Scientist: A methionine sits on a helix of our target, a bacterial carrier domain-containing protein, with hydrophobic neighbours and acidic residues further along. What does such a site ask of an antibody Fv?

Target: MLTHDEVVTRLCELLTPFKKEGVILESNTQLVADLGLDSMQVMELLSTIEDEFDISVPLNIVPEVRTVHDLADRISKLVVPAS

Starting antibody: VH: EVQLVESGGGLVQPGGSLRLSCAASGFTLKVGETNWVRQAPGKGLEWVGEIRRKSNSDTTHYAESVKGRFTISRDDSKNSLYLQMNSLKTEDTAVYYCAREVWQEDDSTGVWDSRFPWGQGTTVTVSS VL: DIVMTQTPLSLSVTPGQPASISCKSSQSVATPFGTAGLNWVLQKPGQSPQRLIYEVSNRDSGVPDRFSGSGSGTDFTLKISRVEAEDVGVYYCMQTLEGYTFGQGTKLEIK

Predicted starting complex, target first:
């Protein structure tokens, strides 16, 4: 089972290709405001997250997620213990 | 503008095969799930199946009425979805739609908006 | 498999009067986040289906505010506060939690 902090760490790794010069990837980093992701990039990120965490991400969370923390919180709720 | 366009319908005999296509524009099919839905003449909407990418392969699910006979696939390079229909029956006669939810940010407001494009449909007639 | 059951299957309404359509699911369509994968779709005569409402109560862009959705768990309702002539067609509830499944449809006609 992954902790919230472990999810944040893995998300920051997945966000490295989108990192702008001078931007620090951390829990409070904003996906749009700080990283400048457009809607296509946000959707590609979600696809990558589905693969990384082996989950299905409902797209209706997109409007509610602003920061890495918000995203990690939603992912943590979707990660199901091994059945 | 998000758009889905179905094609490939036609007349086919029972036991025959047909392949339908669905072309997407304004968004990518690779992200999220995409569905086939059909409507028999004078009847309601019936879900046929879905496809979503997971890891390096696609995950598909089908309605019981078509399981084992229909196969959904996606060609990411053409941003297109396919429905391969085998062992067709007269009860497969319907208009076939592709449809899905699309979330996009409105460029003018920055607000995310949910849309649900449906294509115009393509007609499959299974008759002797 | 989630089964969606609509009532009534047919409505005949005097213009300006309200209409109400019920949709019941065989099992919960709620998410862990307090939302639900319950949508309403309208198919006007001779047209492709078009979504009206998503996640129980959110209107799609361009949908008049006389349309409202409500409900939770397994019981959902679409209300039209004042029916107009352009509202004729067949209304479907649709769950999107596990694949899509549709209610039988409710045909709305004007008296």
């Amino acid at each position: 089972m992954l902790t919230h902090d472990e999810v944040v760490t893995r998300l920051c790794e997945l966000l490295t290709p989108f990192k702008k010069e001078g931007v620090i990837l951390e829990s409070n980093t904003q996906l749009v405001a700080d990283l400048g992701l457009d809607s296509m990039q946000v959707m590609e990120l979600l696809s990558t997250i589905e693969d990384e965490f082996d989950i299905s991400v409902p797209l209706n969370i997109v409007p509610e997620v602003r920061t890495v923390h918000d995203l990690a919180d939603r992912i943590s709720k979707l990660v199901v213990p091994a059945s | 503008e998000v758009q889905l366009v179905e094609s490939g319908g036609g007349l086919v005999q029972p036991g025959g095969s047909l392949r339908l296509s669905c072309a997407a524009s304004g968004f990518t099919l690779k992200v999220g799930e995409t569905n086939w839905v059909r409507q028999a003449p004078g009847k309601g909407l019936e879900w046929v199946g879905e496809i979503r990418r997971k890891s390096n392969s696609d995950t598909t699910h089908y309605a019981e009425s078509v399981k084992g006979r229909f196969t959904i696939s996606r060609d990411d390079s053409k941003n297109s979805l396919y429905l391969q229909m085998n062992s067709l029956k007269t009860e497969d006669t319907a208009v076939y739609y592709c449809a899905r939810e699309v979330w996009q940010e409105d460029d003018s407001t920055g607000v995310w908006d949910s849309r649900f494009p449906w294509g115009q449909g393509t007609t499959v007639t299974v008759s002797s | 498999d989630i089964v969606m059951t609509q009532t009534p299957l047919s409505l005949s309404v005097t213009p300006g009067q309200p209409a109400s359509i019920s949709c019941k699911s065989s099992q919960s369509v709620a998410t862990p986040f307090g939302t639900a994968g319950l949508n309403w779709v309208l198919q006007k005569p001779g047209q492709s289906p078009q979504r009206l409402i998503y996640e129980v109560s959110n209107r799609d862009s361009g949908v008049p505010d006389r349309f409202s959705g409500s409900g939770s768990g397994t019981d959902f309702t679409l209300k039209i506060s004042r029916v107009e002539a352009e509202d004729v067609g067949v209304y479907y509830c649709m769950q999107t939690l596990e694949g899509y499944t549709f209610g039988q449809g409710t045909k709305l006609e004007i008296k």

Colleague: We can compare variants, numbering each chain sequentially. All the structures and binding effects are predictions, and none is measured.

Scientist: Heavy-chain N56, in CDR-H2, has no steady target contact. Should N56K be considered a downgrade?

Colleague: Yes, a predicted downgrade. The variant cannot be placed reliably on the target, so contacts offer no explanation.

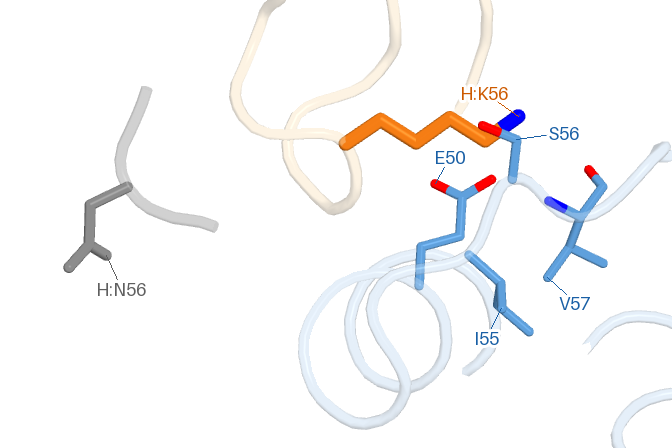
Heavy-chain N56K overlaid on the earlier pose near target E50, I55, S56 and V57, with the old side chain gray, the new orange and the target blue. Only one of the repeated predictions is pictured each time, with dashes for its possible hydrogen bonds; the text goes by what most predictions agree on, which may be fewer bonds.

Scientist: Light-chain F33, in CDR-L1, rests against target I61, R74, K77 and L78. Does F33Y sacrifice binding strength?

Colleague: Yes, predicted strength is sacrificed. The added hydroxyl may be awkward to accommodate, but there is no dependable pose to confirm that.

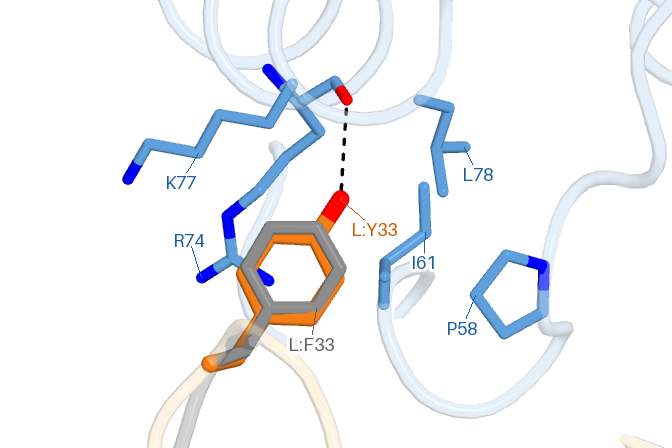
Light-chain F33Y with target P58, I61, R74, K77 and L78.

Scientist: Heavy-chain G32, in CDR-H1, grazes target L59. Should I expect G32Y to leave binding intact, or change it?

Colleague: Expect a change for the worse. No clear pose emerges, though a large ring may simply lack room where glycine fits.

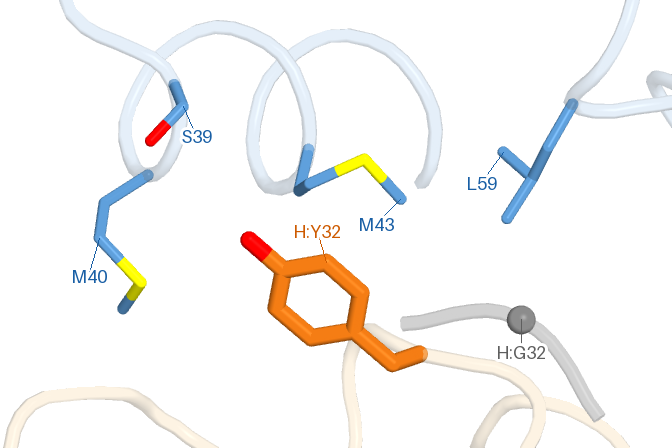
Heavy-chain G32Y with target S39, M40, M43 and L59.

Scientist: In heavy-chain CDR-H3, W103 lies against target L59, N60 and P63, while W112 covers target S39, V42, M43, V62 and P63. Is binding enhanced by W103G/W112I?

Colleague: No, predicted binding is diminished, and the pose is uncertain. Removing both rings probably costs hydrophobic packing, but this variant cannot divide the blame.

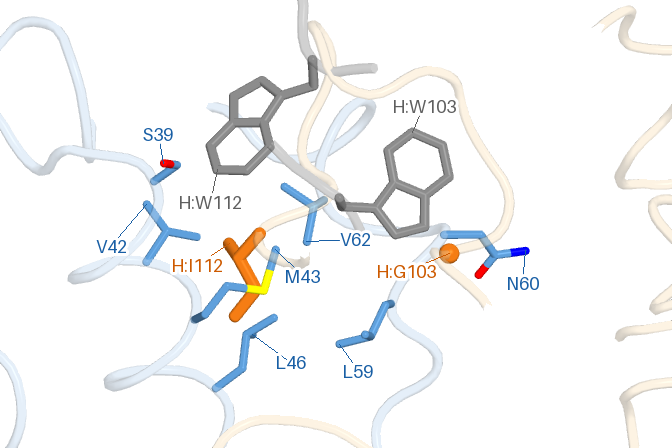
Heavy-chain W103G/W112I overlaid on the earlier pose, with target S39, V42, M43, L46, L59, N60 and V62.

Scientist: Heavy-chain Q104, in that same loop, only brushes target S39. Does Q104N make a weaker binder?

Colleague: Yes, weaker as modelled, so the starting design remains the current lead. The amide is one carbon shorter, but without a trustworthy pose the cause stays open.

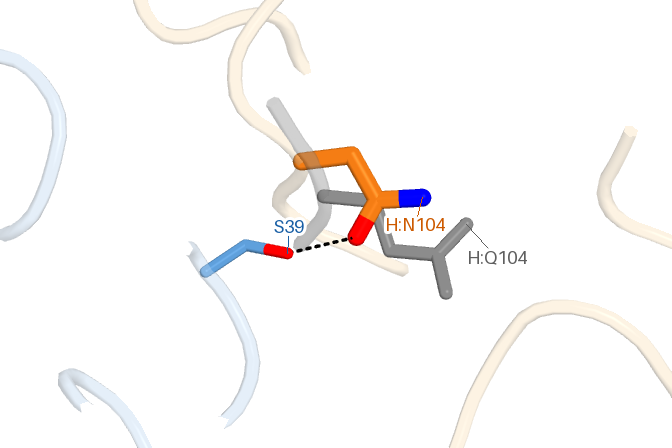
Heavy-chain Q104N with target S39.

Scientist: Heavy-chain S55, in CDR-H2, makes a backbone hydrogen bond to target D51. Is S55G a downgrade?

Colleague: No, a predicted upgrade, and it becomes the current lead. The glycine bonds backbone to backbone with target I55. Heavy-chain K30, V31 and R53 gain contacts with target S47, L59 and S56, respectively. Meanwhile, heavy-chain V31 leaves target M43, heavy-chain R52 loses its salt bridge to target E50, and light-chain E55 stops packing against target N60. Glycine's flexibility probably lets the loop settle differently.

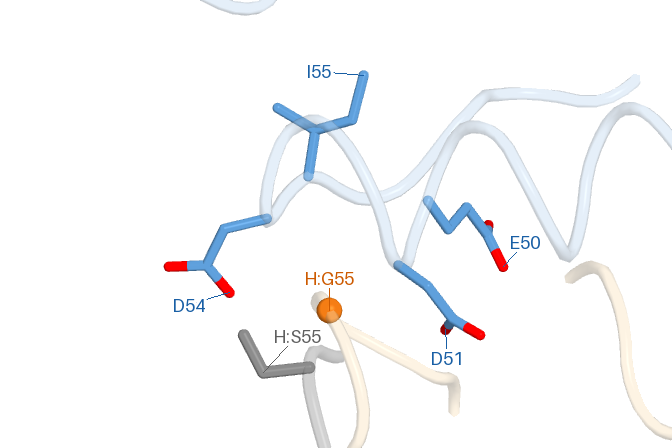
Heavy-chain S55G, with the old binder overlaid on the new pose, near target E50, D51, D54 and I55.

Scientist: Nearby heavy-chain R53 now forms salt bridges with target E50 and D51 and hydrogen bonds with target S47 and S56. Does R53K sacrifice strength?

Colleague: No, computed strength improves, and the edit is kept. Lysine retains both bridges and the backbone bond to target S56, and bonds to the backbone of target S47. Heavy-chain V31 regains target M43. A slimmer positive group may fit this acidic patch better.

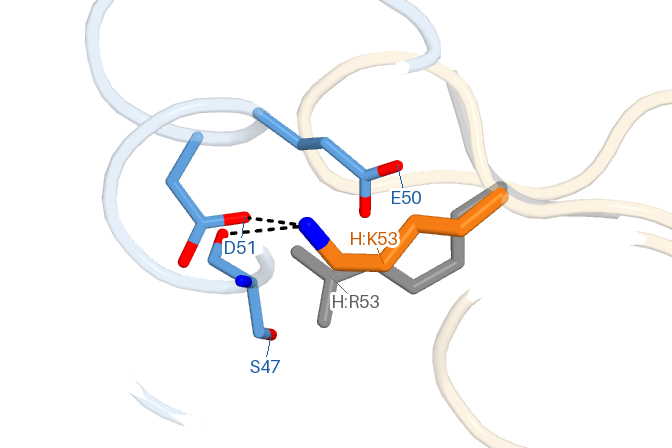
Heavy-chain R53K with target S47, E50 and D51.

Scientist: Next door, heavy-chain K54 leans on target I55. Should K54Y leave binding intact, or change it?

Colleague: It changes predicted binding for the better and joins the current lead. Tyrosine spreads across target D54, I55 and S56, plausibly because a flat ring covers more of this loop.

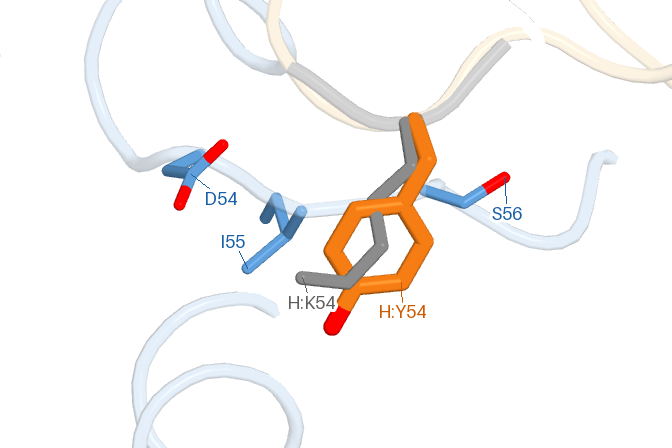
Heavy-chain K54Y with target D54, I55 and S56.

Scientist: With that ring lying across the target loop, is binding enhanced by heavy-chain Y54G?

Colleague: No, modelled binding is diminished, so tyrosine stays. Glycine hardly reaches the loop. Despite new hydrogen bonds nearby, heavy-chain K53 loses its bridge to target E50, and heavy-chain K30 leaves target S47. A substantial side chain here may help seat its neighbours.

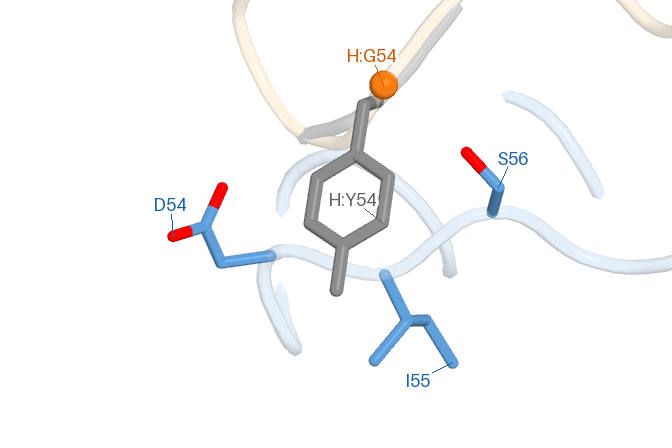
Heavy-chain Y54G with target D54, I55 and S56.

Scientist: Heavy-chain E105, in CDR-H3, touches target V32 and makes a backbone hydrogen bond to target S39. Light-chain T31, in CDR-L1, has no stable contact. Does heavy-chain E105L with light-chain T31D make a weaker binder?

Colleague: No, a stronger one by prediction, and both edits carry forward. Leucine keeps glutamate's contacts, and the aspartate skims target N60. Heavy-chain W103 gains target V62, while light-chain F33 loses target P58. Leucine may suit the nonpolar valine better, but neither edit is isolated, so the credit belongs to the pair.

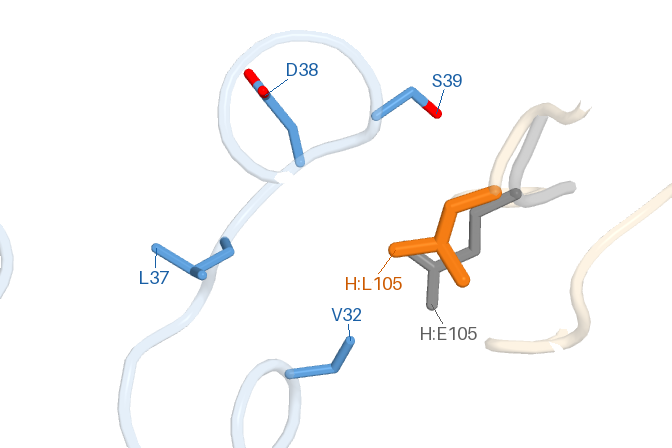
Heavy-chain E105L with target V32, L37, D38 and S39.

Scientist: Heavy-chain Y54 still spans target D54, I55 and S56. Should going back with Y54K count as a downgrade?

Colleague: No, it is predicted to be essentially a lateral move, and the current lead stands. Lysine touches only target I55, while heavy-chain R52 gains packing against target S56. That might compensate, and tyrosine's earlier advantage seems to depend on the surrounding sequence.

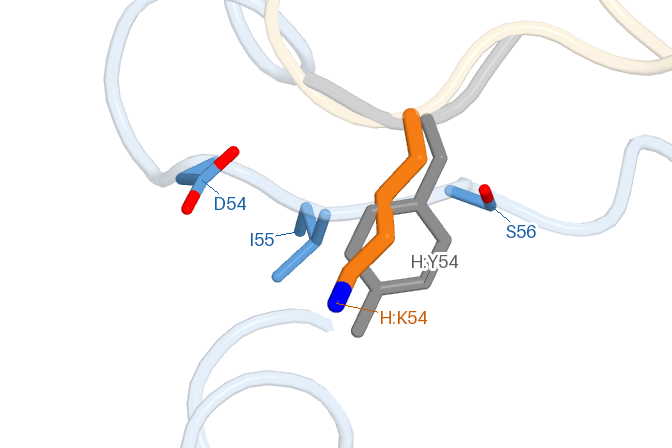
Heavy-chain Y54K with target D54, I55 and S56.

Scientist: Heavy-chain W112 still covers target S39, V42, M43, V62 and P63. Does W112Q sacrifice strength?

Colleague: Yes, a great deal of predicted strength. Glutamine holds only target V62 and P63, and heavy-chain R52 loses a hydrogen bond to target S56. A smaller, polar side chain apparently cannot span this largely hydrophobic surface, so tryptophan stays.

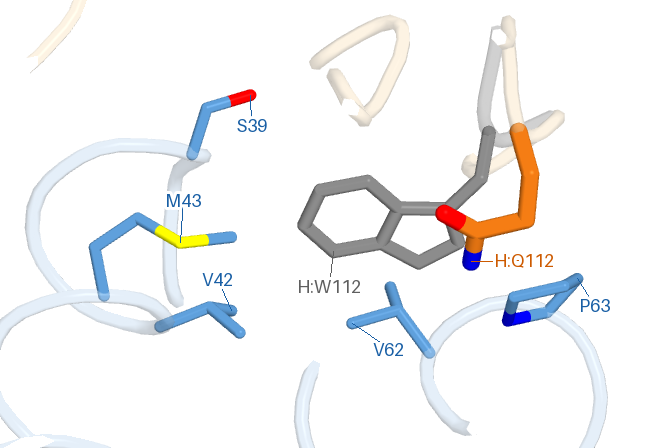
Heavy-chain W112Q with target S39, V42, M43, V62 and P63.

Scientist: In the current lead, heavy-chain N56 rests against target D51. Should I expect N56K to leave binding intact here, or change it?

Colleague: Expect it to stay intact, and the edit is not adopted. Lysine touches the same aspartate without forming a salt bridge. This edit hurt the starting design, so the altered CDR-H2 may be more accommodating.

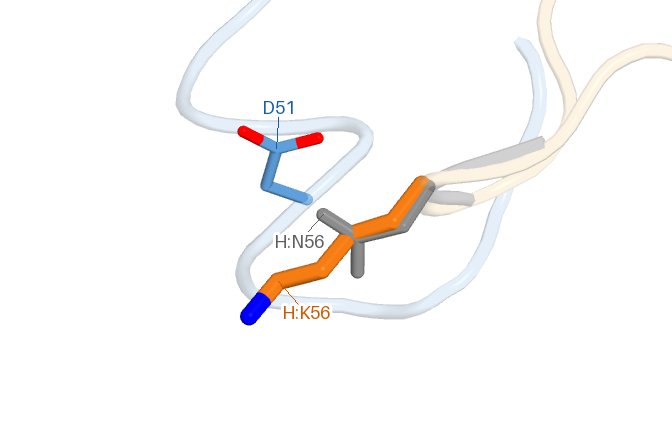
Heavy-chain N56K with target D51.

Scientist: Light-chain F33 now lies along target R74, K77 and L78. Is binding enhanced by F33M?

Colleague: No, computed binding is essentially unaltered, and phenylalanine stays. Methionine just grazes target R74, and heavy-chain W103 loses target V62. Those lost contacts seem to contribute little here.

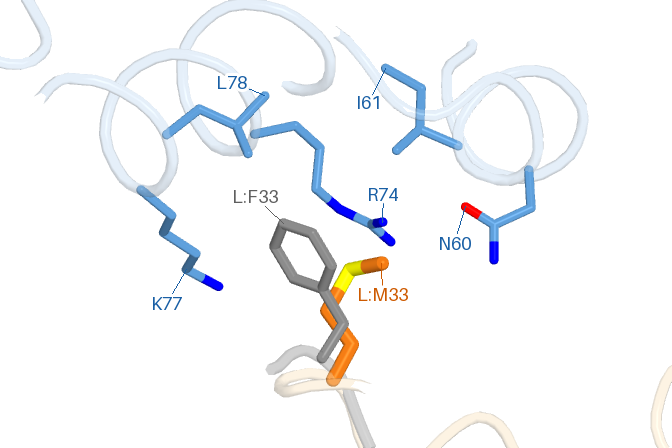
Light-chain F33M with target N60, I61, R74, K77 and L78.

Scientist: Does light-chain F33D, replacing that same ring with a negative charge, make a weaker binder?

Colleague: No, predicted binding is unchanged, as is the current lead. Aspartate scarcely meets target R74 and forms no salt bridge, while heavy-chain W103 again loses target V62. The position looks tolerant in this background, which leaves the earlier cost of tyrosine unexplained.

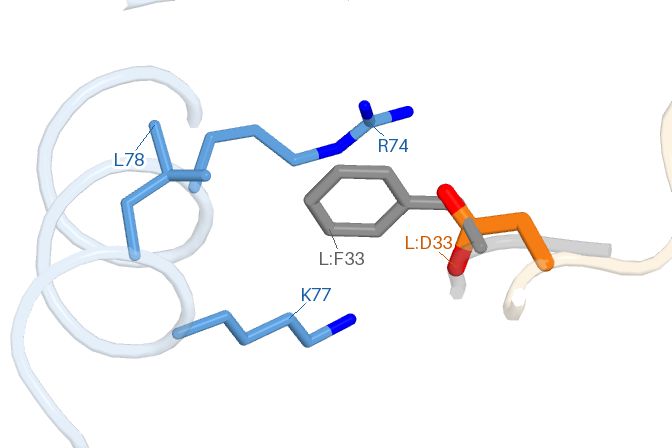
Light-chain F33D with target R74, K77 and L78.

Scientist: Heavy-chain T28, in CDR-H1, sits against target M40 and M43. Would T28S be a downgrade?

Colleague: No, a lateral move as modelled, and threonine is retained. Serine lacks the methyl group and makes no lasting contact, which suggests this packing is dispensable.

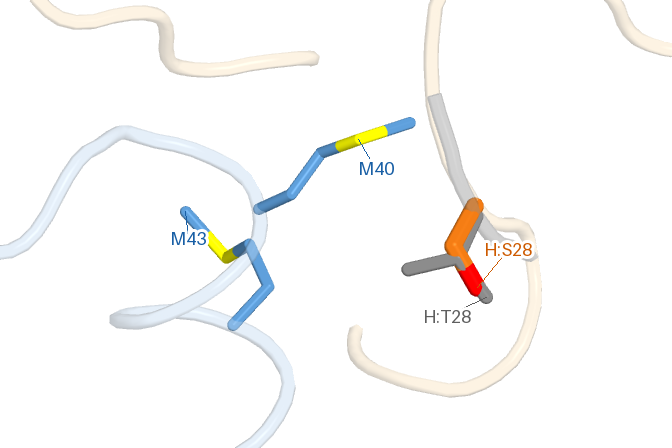
Heavy-chain T28S with target M40 and M43.

Scientist: Heavy-chain T28L/W112T replaces both that threonine and the tryptophan reaching from target S39, V42 and M43 to V62 and P63. Does it sacrifice strength?

Colleague: Yes, predicted strength falls sharply, and neither edit is kept. Leucine touches target M40, M43 and E44, but the new threonine reaches only target V62 and P63. The resemblance to heavy-chain W112Q points toward the missing ring, although leucine's own effect is unknown.

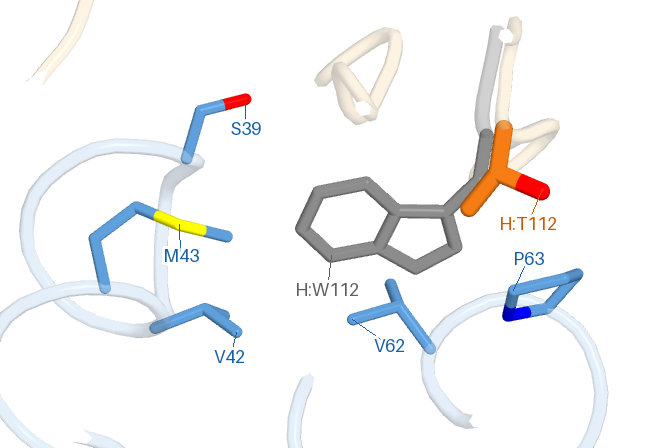
Heavy-chain W112T with target S39, V42, M43, V62 and P63.

Scientist: Heavy-chain Y54 covers target D54, I55 and S56, and heavy-chain N56 touches target D51. Should Y54K/N56S leave binding intact, or change it?

Colleague: It leaves predicted binding intact, and the current lead holds. Lysine contacts target I55 and hydrogen-bonds to the backbone of target D54, while serine bonds to target D51. Heavy-chain R52 loses its bond to target S56. The gains and losses may roughly cancel.

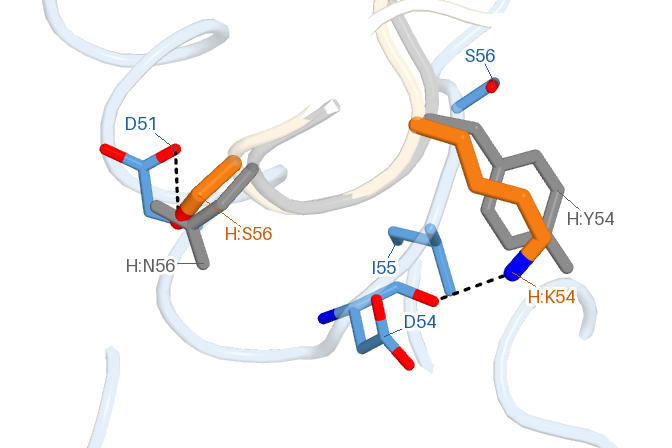
Heavy-chain Y54K/N56S with target D51, D54, I55 and S56.

Scientist: Which design comes out best overall?

Colleague: The one carrying heavy-chain R53K/K54Y/S55G/E105L and light-chain T31D. It is predicted to bind far better than the start, with a confidently modelled interface.

Its sequence: VH: EVQLVESGGGLVQPGGSLRLSCAASGFTLKVGETNWVRQAPGKGLEWVGEIRKYGNSDTTHYAESVKGRFTISRDDSKNSLYLQMNSLKTEDTAVYYCAREVWQLDDSTGVWDSRFPWGQGTTVTVSS VL: DIVMTQTPLSLSVTPGQPASISCKSSQSVADPFGTAGLNWVLQKPGQSPQRLIYEVSNRDSGVPDRFSGSGSGTDFTLKISRVEAEDVGVYYCMQTLEGYTFGQGTKLEIK

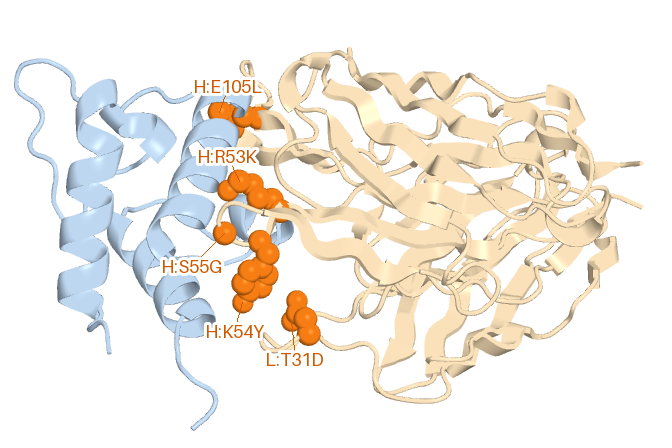
The whole final complex, with the target pale blue, the binder pale orange and side chains that differ from the start as orange spheres.

Scientist: So what does this target want from a binder?

Colleague: Above all, the predictions favor tryptophan at heavy-chain 112, spanning the hydrophobic surface from target V42 and M43 to V62 and P63. Heavy-chain W103 packs alongside, though its separate worth is untested.

In CDR-H2, they favor lysine at heavy-chain 53 against target E50 and D51, and glycine at heavy-chain 55 for backbone pairing with target I55. Between them, heavy-chain 54 needs a substantial side chain, with tyrosine and lysine comparable in the final background. Heavy-chain L105 and light-chain D31 are favored as a pair.

With those in place, heavy-chain 28 and 56 and light-chain 33 tolerate some change, but merely putting an opposite charge near a charged target residue brings no predicted gain at the latter two. The predictions argue against small or polar replacements at heavy-chain 112 and glycine at heavy-chain 54. In the starting background, they also disfavor heavy-chain G32Y, N56K and Q104N, and light-chain F33Y.